# Reading a nanobody interface on an ImmA/IrrE metallo-endopeptidase

The target is an ImmA/IrrE family metallo-endopeptidase from Sporomusaceae, or possibly one domain of it: MNIPLRIRNLIKRHDTNDPYKIAKELGITVLAVELPERTYGIFKRVLGRKYVLVNDSLPEGIQRFIVAHELGHFLMHPGYSYYRMENRGYYASTKKEEEADQFALLLLKNNM

The starting binder is a 112-residue nanobody (VHH): EVQLVESGGGLVQAGGSLRLSCVASGIDISKYLMAWYRQPPGNERDWVATILGGRIMYADSVKGRFTVSRDNAKNTLYLQMNSLEPEDTATYYCWDHNSNIWGQGTLVTVSS

Co-folded model of the target and the binder:
Amino acid sequence: MNIPLRIRNLIKRHDTNDPYKIAKELGITVLAVELPERTYGIFKRVLGRKYVLVNDSLPEGIQRFIVAHELGHFLMHPGYSYYRMENRGYYASTKKEEEADQFALLLLKNNM
Amino acid sequence: EVQLVESGGGLVQAGGSLRLSCVASGIDISKYLMAWYRQPPGNERDWVATILGGRIMYADSVKGRFTVSRDNAKNTLYLQMNSLEPEDTATYYCWDHNSNIWGQGTLVTVSS
């Protein structure tokens, strides 16, 4: 998967690298809410609507990264109605979680 | 003011090991997303690894060979690089997502 190319095209399409603005343009509702301590964020589809829930106890910069991570799942990992980003070391992280983190890093690295 | 200072770079033969350090001031690295990037000569900066809380993620090219750790008491981020290859030759940078501050970099040269 060519994530850098996807990021370049995404930023060109939406004229921004702001994950909140991109989510809004894609019809994704982003909510900062109370979540379990080990849960950073959740992407879910409910009755045809798309949501990103982000842990409101985290610093704003981390919440922004989480939104970008869950946006990565929406754009790169179709076919699932639920993803969860967790706070833990992962000796066996899934490939999809690694891709979503890389997506978020590339989206937020610099204004392009 | 956030400052990041990388050290530990040098010349090493292929198959060798190095440990890089990034000493941070002005930020508590245990509470923020930190990353290692590298810039090969004449190329763009490439993502190497991230650490956020207990979550550590690696680029495919370094997975299994590089290990990120931190010492919260010293406010220091480490990159242990094993089984080094000539393709790992680059200036290595520490990065703080929240402030978008980079260190000055430390040069790693891997000879064949």
């Amino acid at each position: 998967m060519n994530i850098p190319l996807r990021i370049r095209n995404l930023i060109k399409r939406h004229d921004t690298n702001d994950p909140y603005k991109i989510a809004k343009e894609l019809g994704i509702t982003v909510l900062a809410v109370e979540l379990p301590e080990r849960t950073y964020g959740i992407f879910k589809r409910v009755l045809g609507r798309k949501y990103v829930l982000v842990n409101d106890s985290l610093p704003e910069g981390i919440q922004r990264f989480i939104v970008a991570h869950e946006l990565g799942h929406f754009l790169m990992h179709p076919g699932y109605s639920y993803y969860r980003m967790e706070n833990r070391g992962y000796y066996a992280s899934t490939k999809k979680e690694e891709e979503a983190d890389q997506f978020a890093l590339l989206l937020l690295k610099n204004n392009m | 003011e956030v400052q990041l200072v990388e050290s530990g770079g040098g010349l090493v033969q292929a198959g060798g090991s190095l440990r890089l350090s990034c000493v941070a001031s002005g930020i508590d690295i245990s509470k923020y997303l930190m990353a290692w990037y590298r810039q090969p000569p004449g190329n763009e900066r490439d993502w190497v690894a991230t650490i956020l809380g207990g979550r550590i993620m690696y680029a495919d090219s370094v997975k299994g060979r590089f290990t990120v750790s931190r010492d919260n008491a010293k406010n220091t981020l480490y990159l242990q690089m094993n089984s080094l290859e000539p393709e790992d030759t680059a200036t290595y940078y520490c990065w703080d997502h929240n402030s978008n501050i980079w260190g000055q970099g430390t040069l790693v040269t891997v000879s064949s």

The site on the target includes the helical residues G61, I62, F65, H69, K95, E97, E98, D101, Q102 and L105. Strands contribute Y40, M85 and E86, and loops add P59, N87, R88, G89, S93, T94 and N111. Numbering runs sequentially along each chain and follows no antibody scheme.

All structures and binding effects here are computed rather than measured, so they may be mistaken. Each variant is made from the best design so far, called the parent, and is compared with it. The starting nanobody has no reliably modelled position on the target.

## I56->T

This replacement exchanges an isoleucine in the binder's CDR2 for a smaller, polar threonine. With the parent's position uncertain, I56 has no assignable contacts.

The predicted effect is negative. The variant is not placed reliably either, so contacts offer no explanation, and I56 stays.

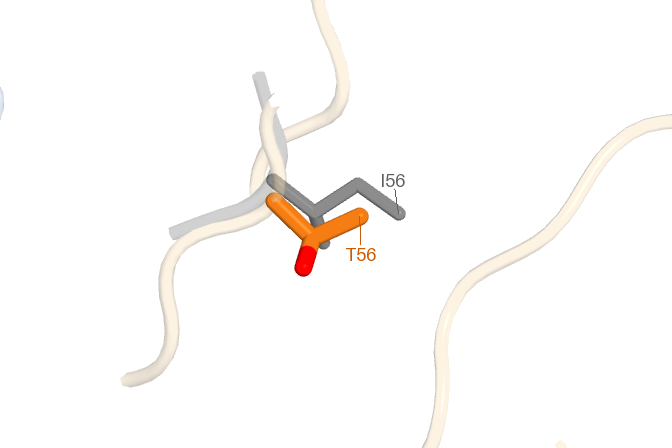
Close-up of I56->T, with the old side chain in gray and the new one in orange; target residues, blue in these views, are too distant to be drawn here. Dashes in these pictures mark polar contacts in a single prediction; a bond that most other predictions lack is treated as absent in the text.

## L52->Y

Also in CDR2, L52 becomes tyrosine, which brings an aromatic ring and a hydroxyl group. The leucine's partners on the target are unknown at this stage.

Computed binding goes down. The model still cannot settle on an arrangement of the two proteins, and the starting design remains the parent.

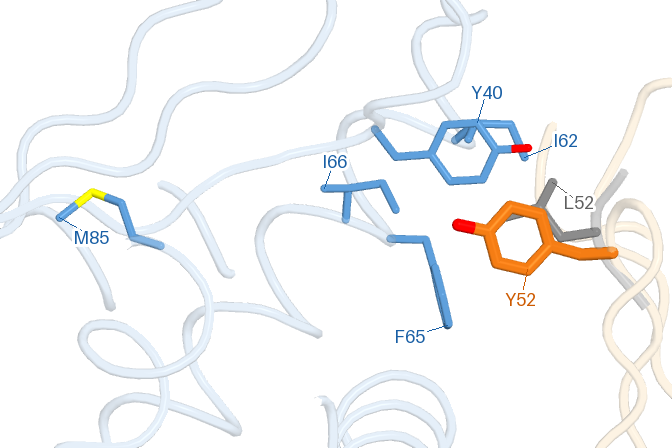
L52->Y shown with target residues Y40, I62, F65, I66 and M85.

## R55->H

The long, positively charged R55 of CDR2, whose contacts are likewise undefined, gives way to a shorter and mostly uncharged histidine.

This replacement is predicted to be deleterious. Losing the charge or the reach could matter, but the complex is too uncertain to tell. The arginine is kept.

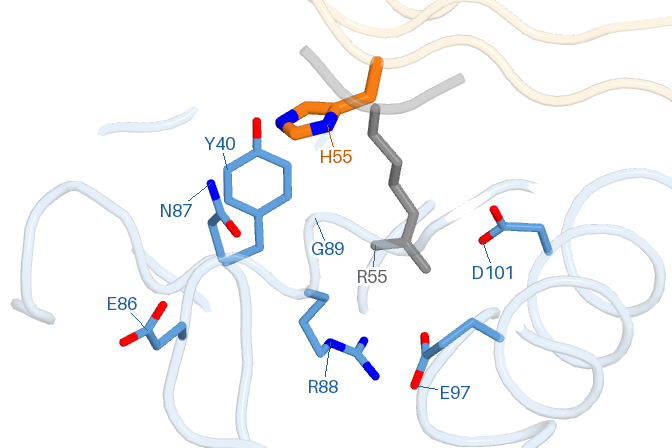
R55->H with nearby target residues, including Y40, E86, N87, E97 and D101.

## T50->I

Isoleucine preserves the branched shape of the binder's T50 in CDR2 while removing its hydroxyl and adding bulk. No partner can yet be named for the threonine.

The effect on predicted binding is negative. No dependable docking emerges to account for it, and the parent is unchanged.

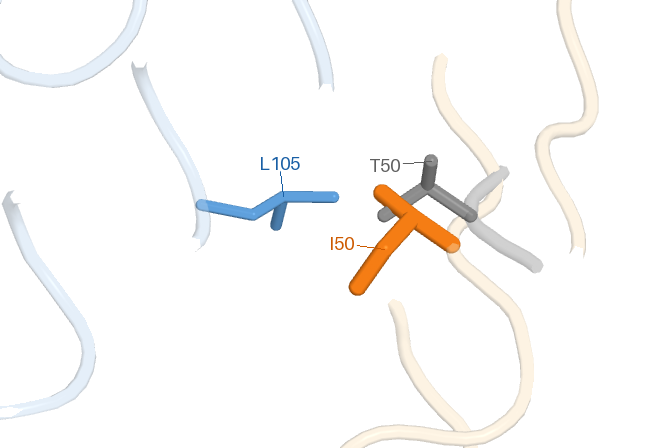
T50->I shown with target L105.

## G54->S and N100->W

This variant gives G54 in CDR2 a small polar side chain and puts a large tryptophan in place of N100 in CDR3. Neither original residue has established contacts.

Computed binding falls. The binder's position remains unresolved, and the loss cannot be assigned to either replacement alone. Both are discarded.

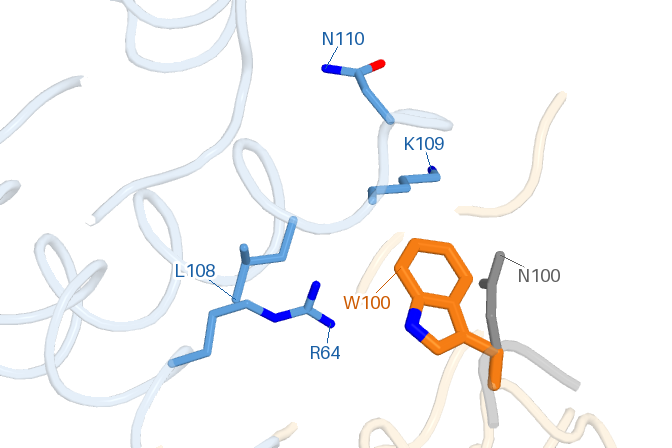
N100->W with target residues R64, L108, K109 and N110.

## L52->N

Here the binder's L52, still without known partners, becomes asparagine, which is similar in size but polar.

The change is predicted to be deleterious, again without a trustworthy complex to inspect. Leucine has now outperformed both a larger aromatic residue and a polar one, which suggests that size and hydrophobicity may both matter. It stays in the parent.

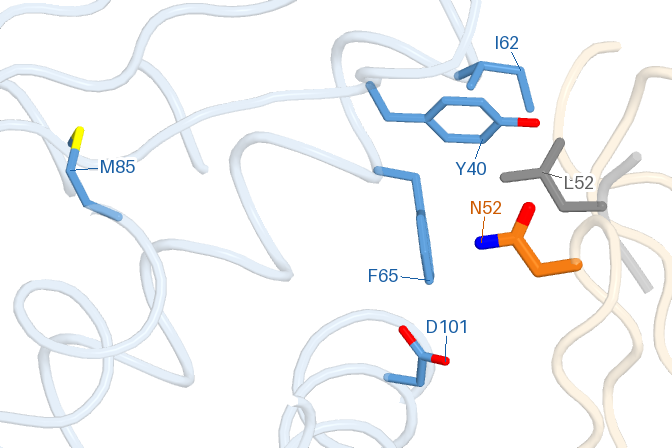
L52->N among target residues Y40, I62, F65, M85 and D101.

## H97->L

In the binder's CDR3, the polar ring of H97 is exchanged for an aliphatic leucine. The histidine has no contacts that can be trusted.

Computed binding goes up, and the nanobody now takes a well-defined position. Its L97 rests against target F65 and L108. A likely reason is that leucine can cover these nonpolar side chains without burying polar atoms that need hydrogen-bond partners. This variant becomes the parent.

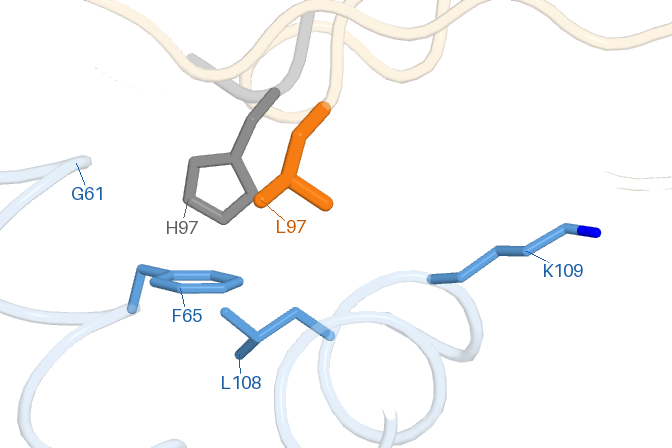
H97->L with target residues G61, F65, L108 and K109.

## L33->E

The binder's L33, in CDR1, lies against target F65 in the new parent. The replacement puts a negatively charged glutamate there.

The predicted effect is strongly negative, and the defined binding position is lost. A carboxylate is costly to remove from water, and a phenylalanine ring offers little in return. The result suggests that target F65 needs nonpolar neighbours, and L33 is retained.

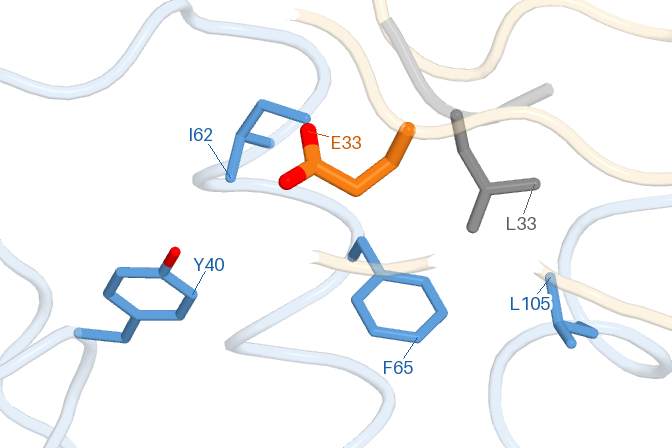
L33->E with target residues Y40, I62, F65 and L105.

## G54->E and M57->T

Both replacements fall in the binder's CDR2. G54 forms a hydrogen bond to target N87 through its backbone, while M57 only grazes target E98 and D101.

Computed binding rises sharply. Binder E54 keeps the bond to N87 and adds a backbone-to-backbone hydrogen bond with target G89. Binder T57 sits against E98 and D101 and hydrogen-bonds to D101.

Nearby, the backbones of binder L52 and Y58 gain hydrogen bonds to target Y40 and E98, respectively, and binder R55 settles against Y40. Binder Y37 loses its contact with target K109, and R55 releases its bond to the backbone of target E86.

A short side chain with a hydroxyl plausibly suits this acidic surface better than methionine does. The hydrogen bonds at position 54 use the backbone, so they do not show a need for glutamate's charge. Neither replacement is tested alone, and the pair enters the parent with the credit shared.

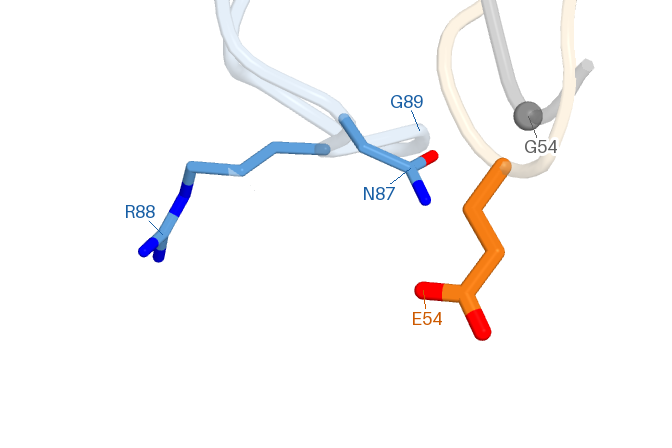
G54->E with target loop residues N87, R88 and G89.

## Y32->D

In CDR1, the ring of binder Y32 lies against target P59. Aspartate replaces it with a much shorter, charged side chain.

This is predicted to be beneficial. D32 makes only a glancing contact with target I62, but binder L97 now packs against I62. Since the aspartate does little directly, removing the ring may let CDR3 settle better on the hydrophobic surface. A variant can therefore give up a contact and still come out ahead. D32 is carried forward.

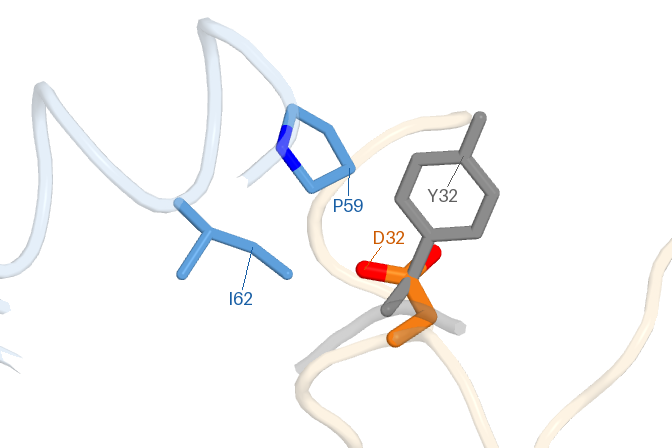
Y32->D with target residues P59 and I62.

## T50->Q

Binder T50 now lies at the edge of contact with target D101 and L105. Glutamine is also polar, but reaches farther.

Computed binding declines. Q50 does pack against L105, and there are new contacts from binder L52 to target F65, from E54 to target R88, and from R55 to the backbone of target E86. However, the hydrogen bonds from binder L52, E54 and T57 to target Y40, G89 and D101, respectively, disappear.

The longer side chain appears to shift CDR2 away from its polar partners. A preference for a small residue would also fit the earlier result with isoleucine. The parent keeps T50.

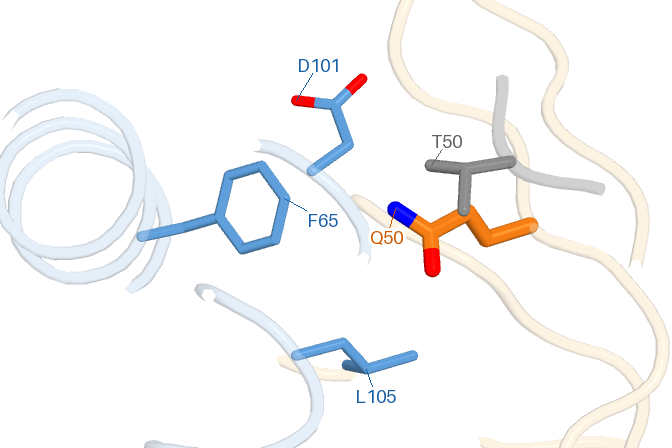
T50->Q with target residues F65, D101 and L105.

## N98->E

The binder's N98, in CDR3, just brushes target P59, G61 and I62. Glutamate lengthens the side chain and adds a negative charge.

The replacement is predicted to be neutral. The new residue skims the same target positions and probably remains largely exposed to water, where a charge costs little. The parent continues with N98.

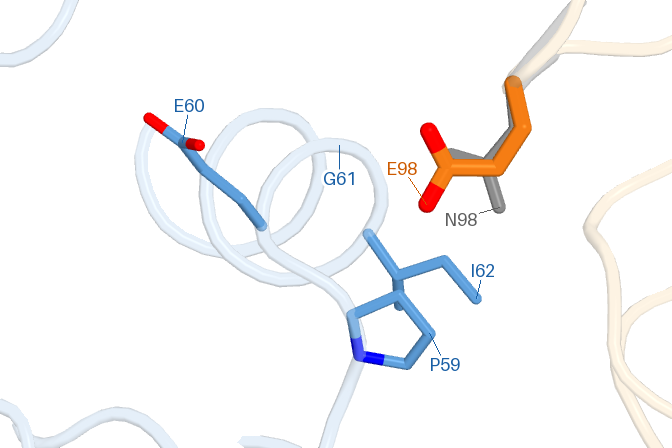
N98->E with target residues P59, E60, G61 and I62.

## T50->K and T57->H

This variant replaces both threonines with larger residues. Binder T50 is in faint contact with target D101 and L105, while T57 lies against target E98 and D101 and hydrogen-bonds to the latter.

Computed binding drops steeply, although the local contacts look attractive. K50 packs against D101 and L105 and forms a salt bridge with D101, and H57 preserves the threonine's contacts. Elsewhere, binder E54 loses its backbone bond with target G89, and binder K63 loses its bond to the backbone of target S93.

Extra bulk around D101 may displace the binder, and a salt bridge need not repay the cost of burying its charges. The contacts do not fully explain so large a loss, nor which replacement causes it. Both threonines stay.

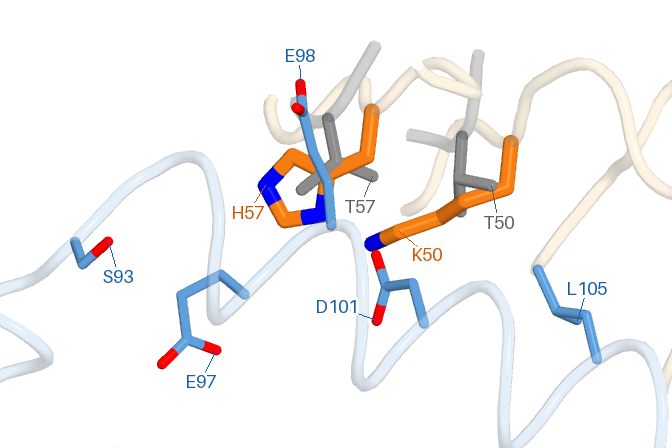
T50->K and T57->H with target residues S93, E97, E98, D101 and L105.

## G53->H

G53, in the binder's CDR2, makes only slight contact with target Y40 and N87. Histidine adds a ring where there is no side chain.

Computed binding is about unchanged. H53 packs against Y40 and hydrogen-bonds to it. The backbones of binder R45 and R55 gain bonds to target K109 and N87, respectively, and binder N100 meets target M112. The bond between binder E54 and target G89 is lost. Gains and losses may simply cancel, and the parent retains G53.

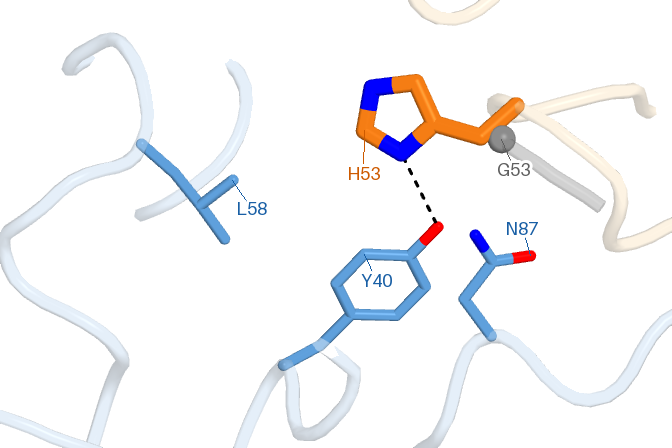
G53->H with target residues Y40, L58 and N87.

## L52->W

Binder L52 packs against target Y40 and I62, and its backbone hydrogen-bonds to Y40. Tryptophan offers a much broader, mostly nonpolar surface.

The predicted effect is negative. W52 reaches target F65 and M85 as well as Y40 and I62, while binder Y37 and W47 gain contacts with target L105 and D101, respectively. But the backbone bond to Y40 goes, as do the bonds from binder E54 to target N87 and G89 and the packing of binder R55 on Y40.

The large ring probably pushes CDR2 out of alignment. Together with the tyrosine and asparagine variants, this points to a medium-sized hydrophobic residue, and L52 remains.

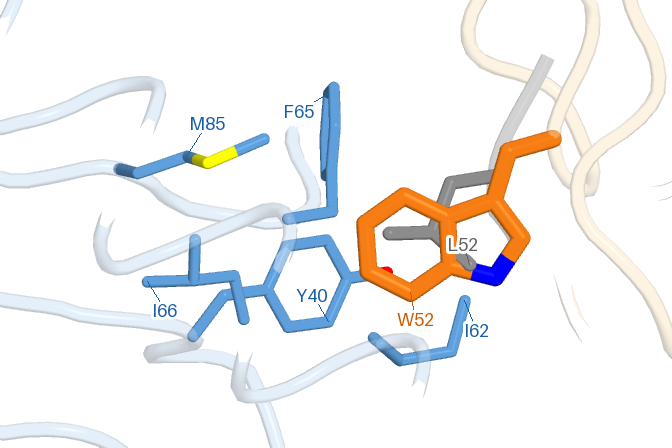
L52->W with target residues Y40, I62, F65, I66 and M85.

## L33->I

Binder L33 rests on target F65. Isoleucine has the same size and similar hydrophobicity, but branches closer to the backbone.

The replacement is predicted to be strongly deleterious. I33 touches both I62 and F65, binder L97 reaches target L108, and binder R55 bonds to the backbone of target E86. Meanwhile, binder L52 and R55 lose their hydrogen bond and packing, respectively, with target Y40, and E54 loses its bond with target G89.

The altered branching may disturb the neighbouring CDR2, though the contacts only partly account for the size of the effect. With glutamate also disfavored, this position seems to need leucine's shape as well as its nonpolar character. The parent is kept.

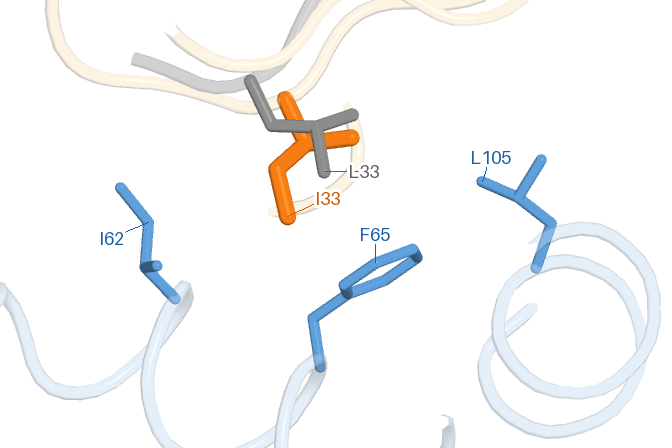
L33->I with target residues I62, F65 and L105.

## The resulting design and what the target favors

The best design carries Y32->D, G54->E, M57->T and H97->L: EVQLVESGGGLVQAGGSLRLSCVASGIDISKDLMAWYRQPPGNERDWVATILGERITYADSVKGRFTVSRDNAKNTLYLQMNSLEPEDTATYYCWDLNSNIWGQGTLVTVSS

Its predicted binding is far better than that of the start, and its interface is modelled with confidence.

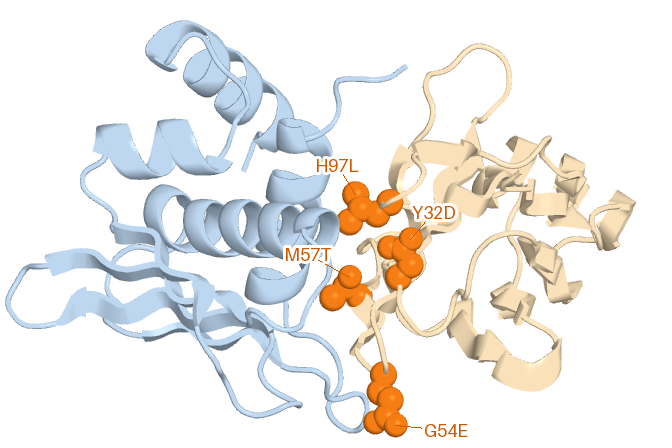
The whole final complex, with the target in pale blue, the binder in pale orange and the side chains that differ from the start as orange spheres.

The predictions favor closely fitting nonpolar cover for target Y40, I62, F65 and L105. Binder L33 and L97 meet F65, L52 and L97 meet I62, and L52 also lies against Y40. Binder W47 and W95 cover L105, although neither is varied here.

On the acidic helix, the favored design uses polar and positive side chains. Binder T57 hydrogen-bonds to target D101, and R55 forms salt bridges with target E97 and D101 while packing on Y40 and M85. In the framework, binder K63 pairs with target E98 and bonds to the backbone of S93. Binder D60 pairs with target K95, though it also sits near the like charge of E98.

The predictions also favor a CDR2 whose backbone can reach target Y40, N87 and G89, with a small threonine at binder position 50. Binder position 32 does better with aspartate than tyrosine, while 53 and 98 tolerate the replacements tried. They argue against charge or altered branching at 33, aromatic or polar residues at 52, and extra bulk at 50, even when the larger side chain adds contacts of its own.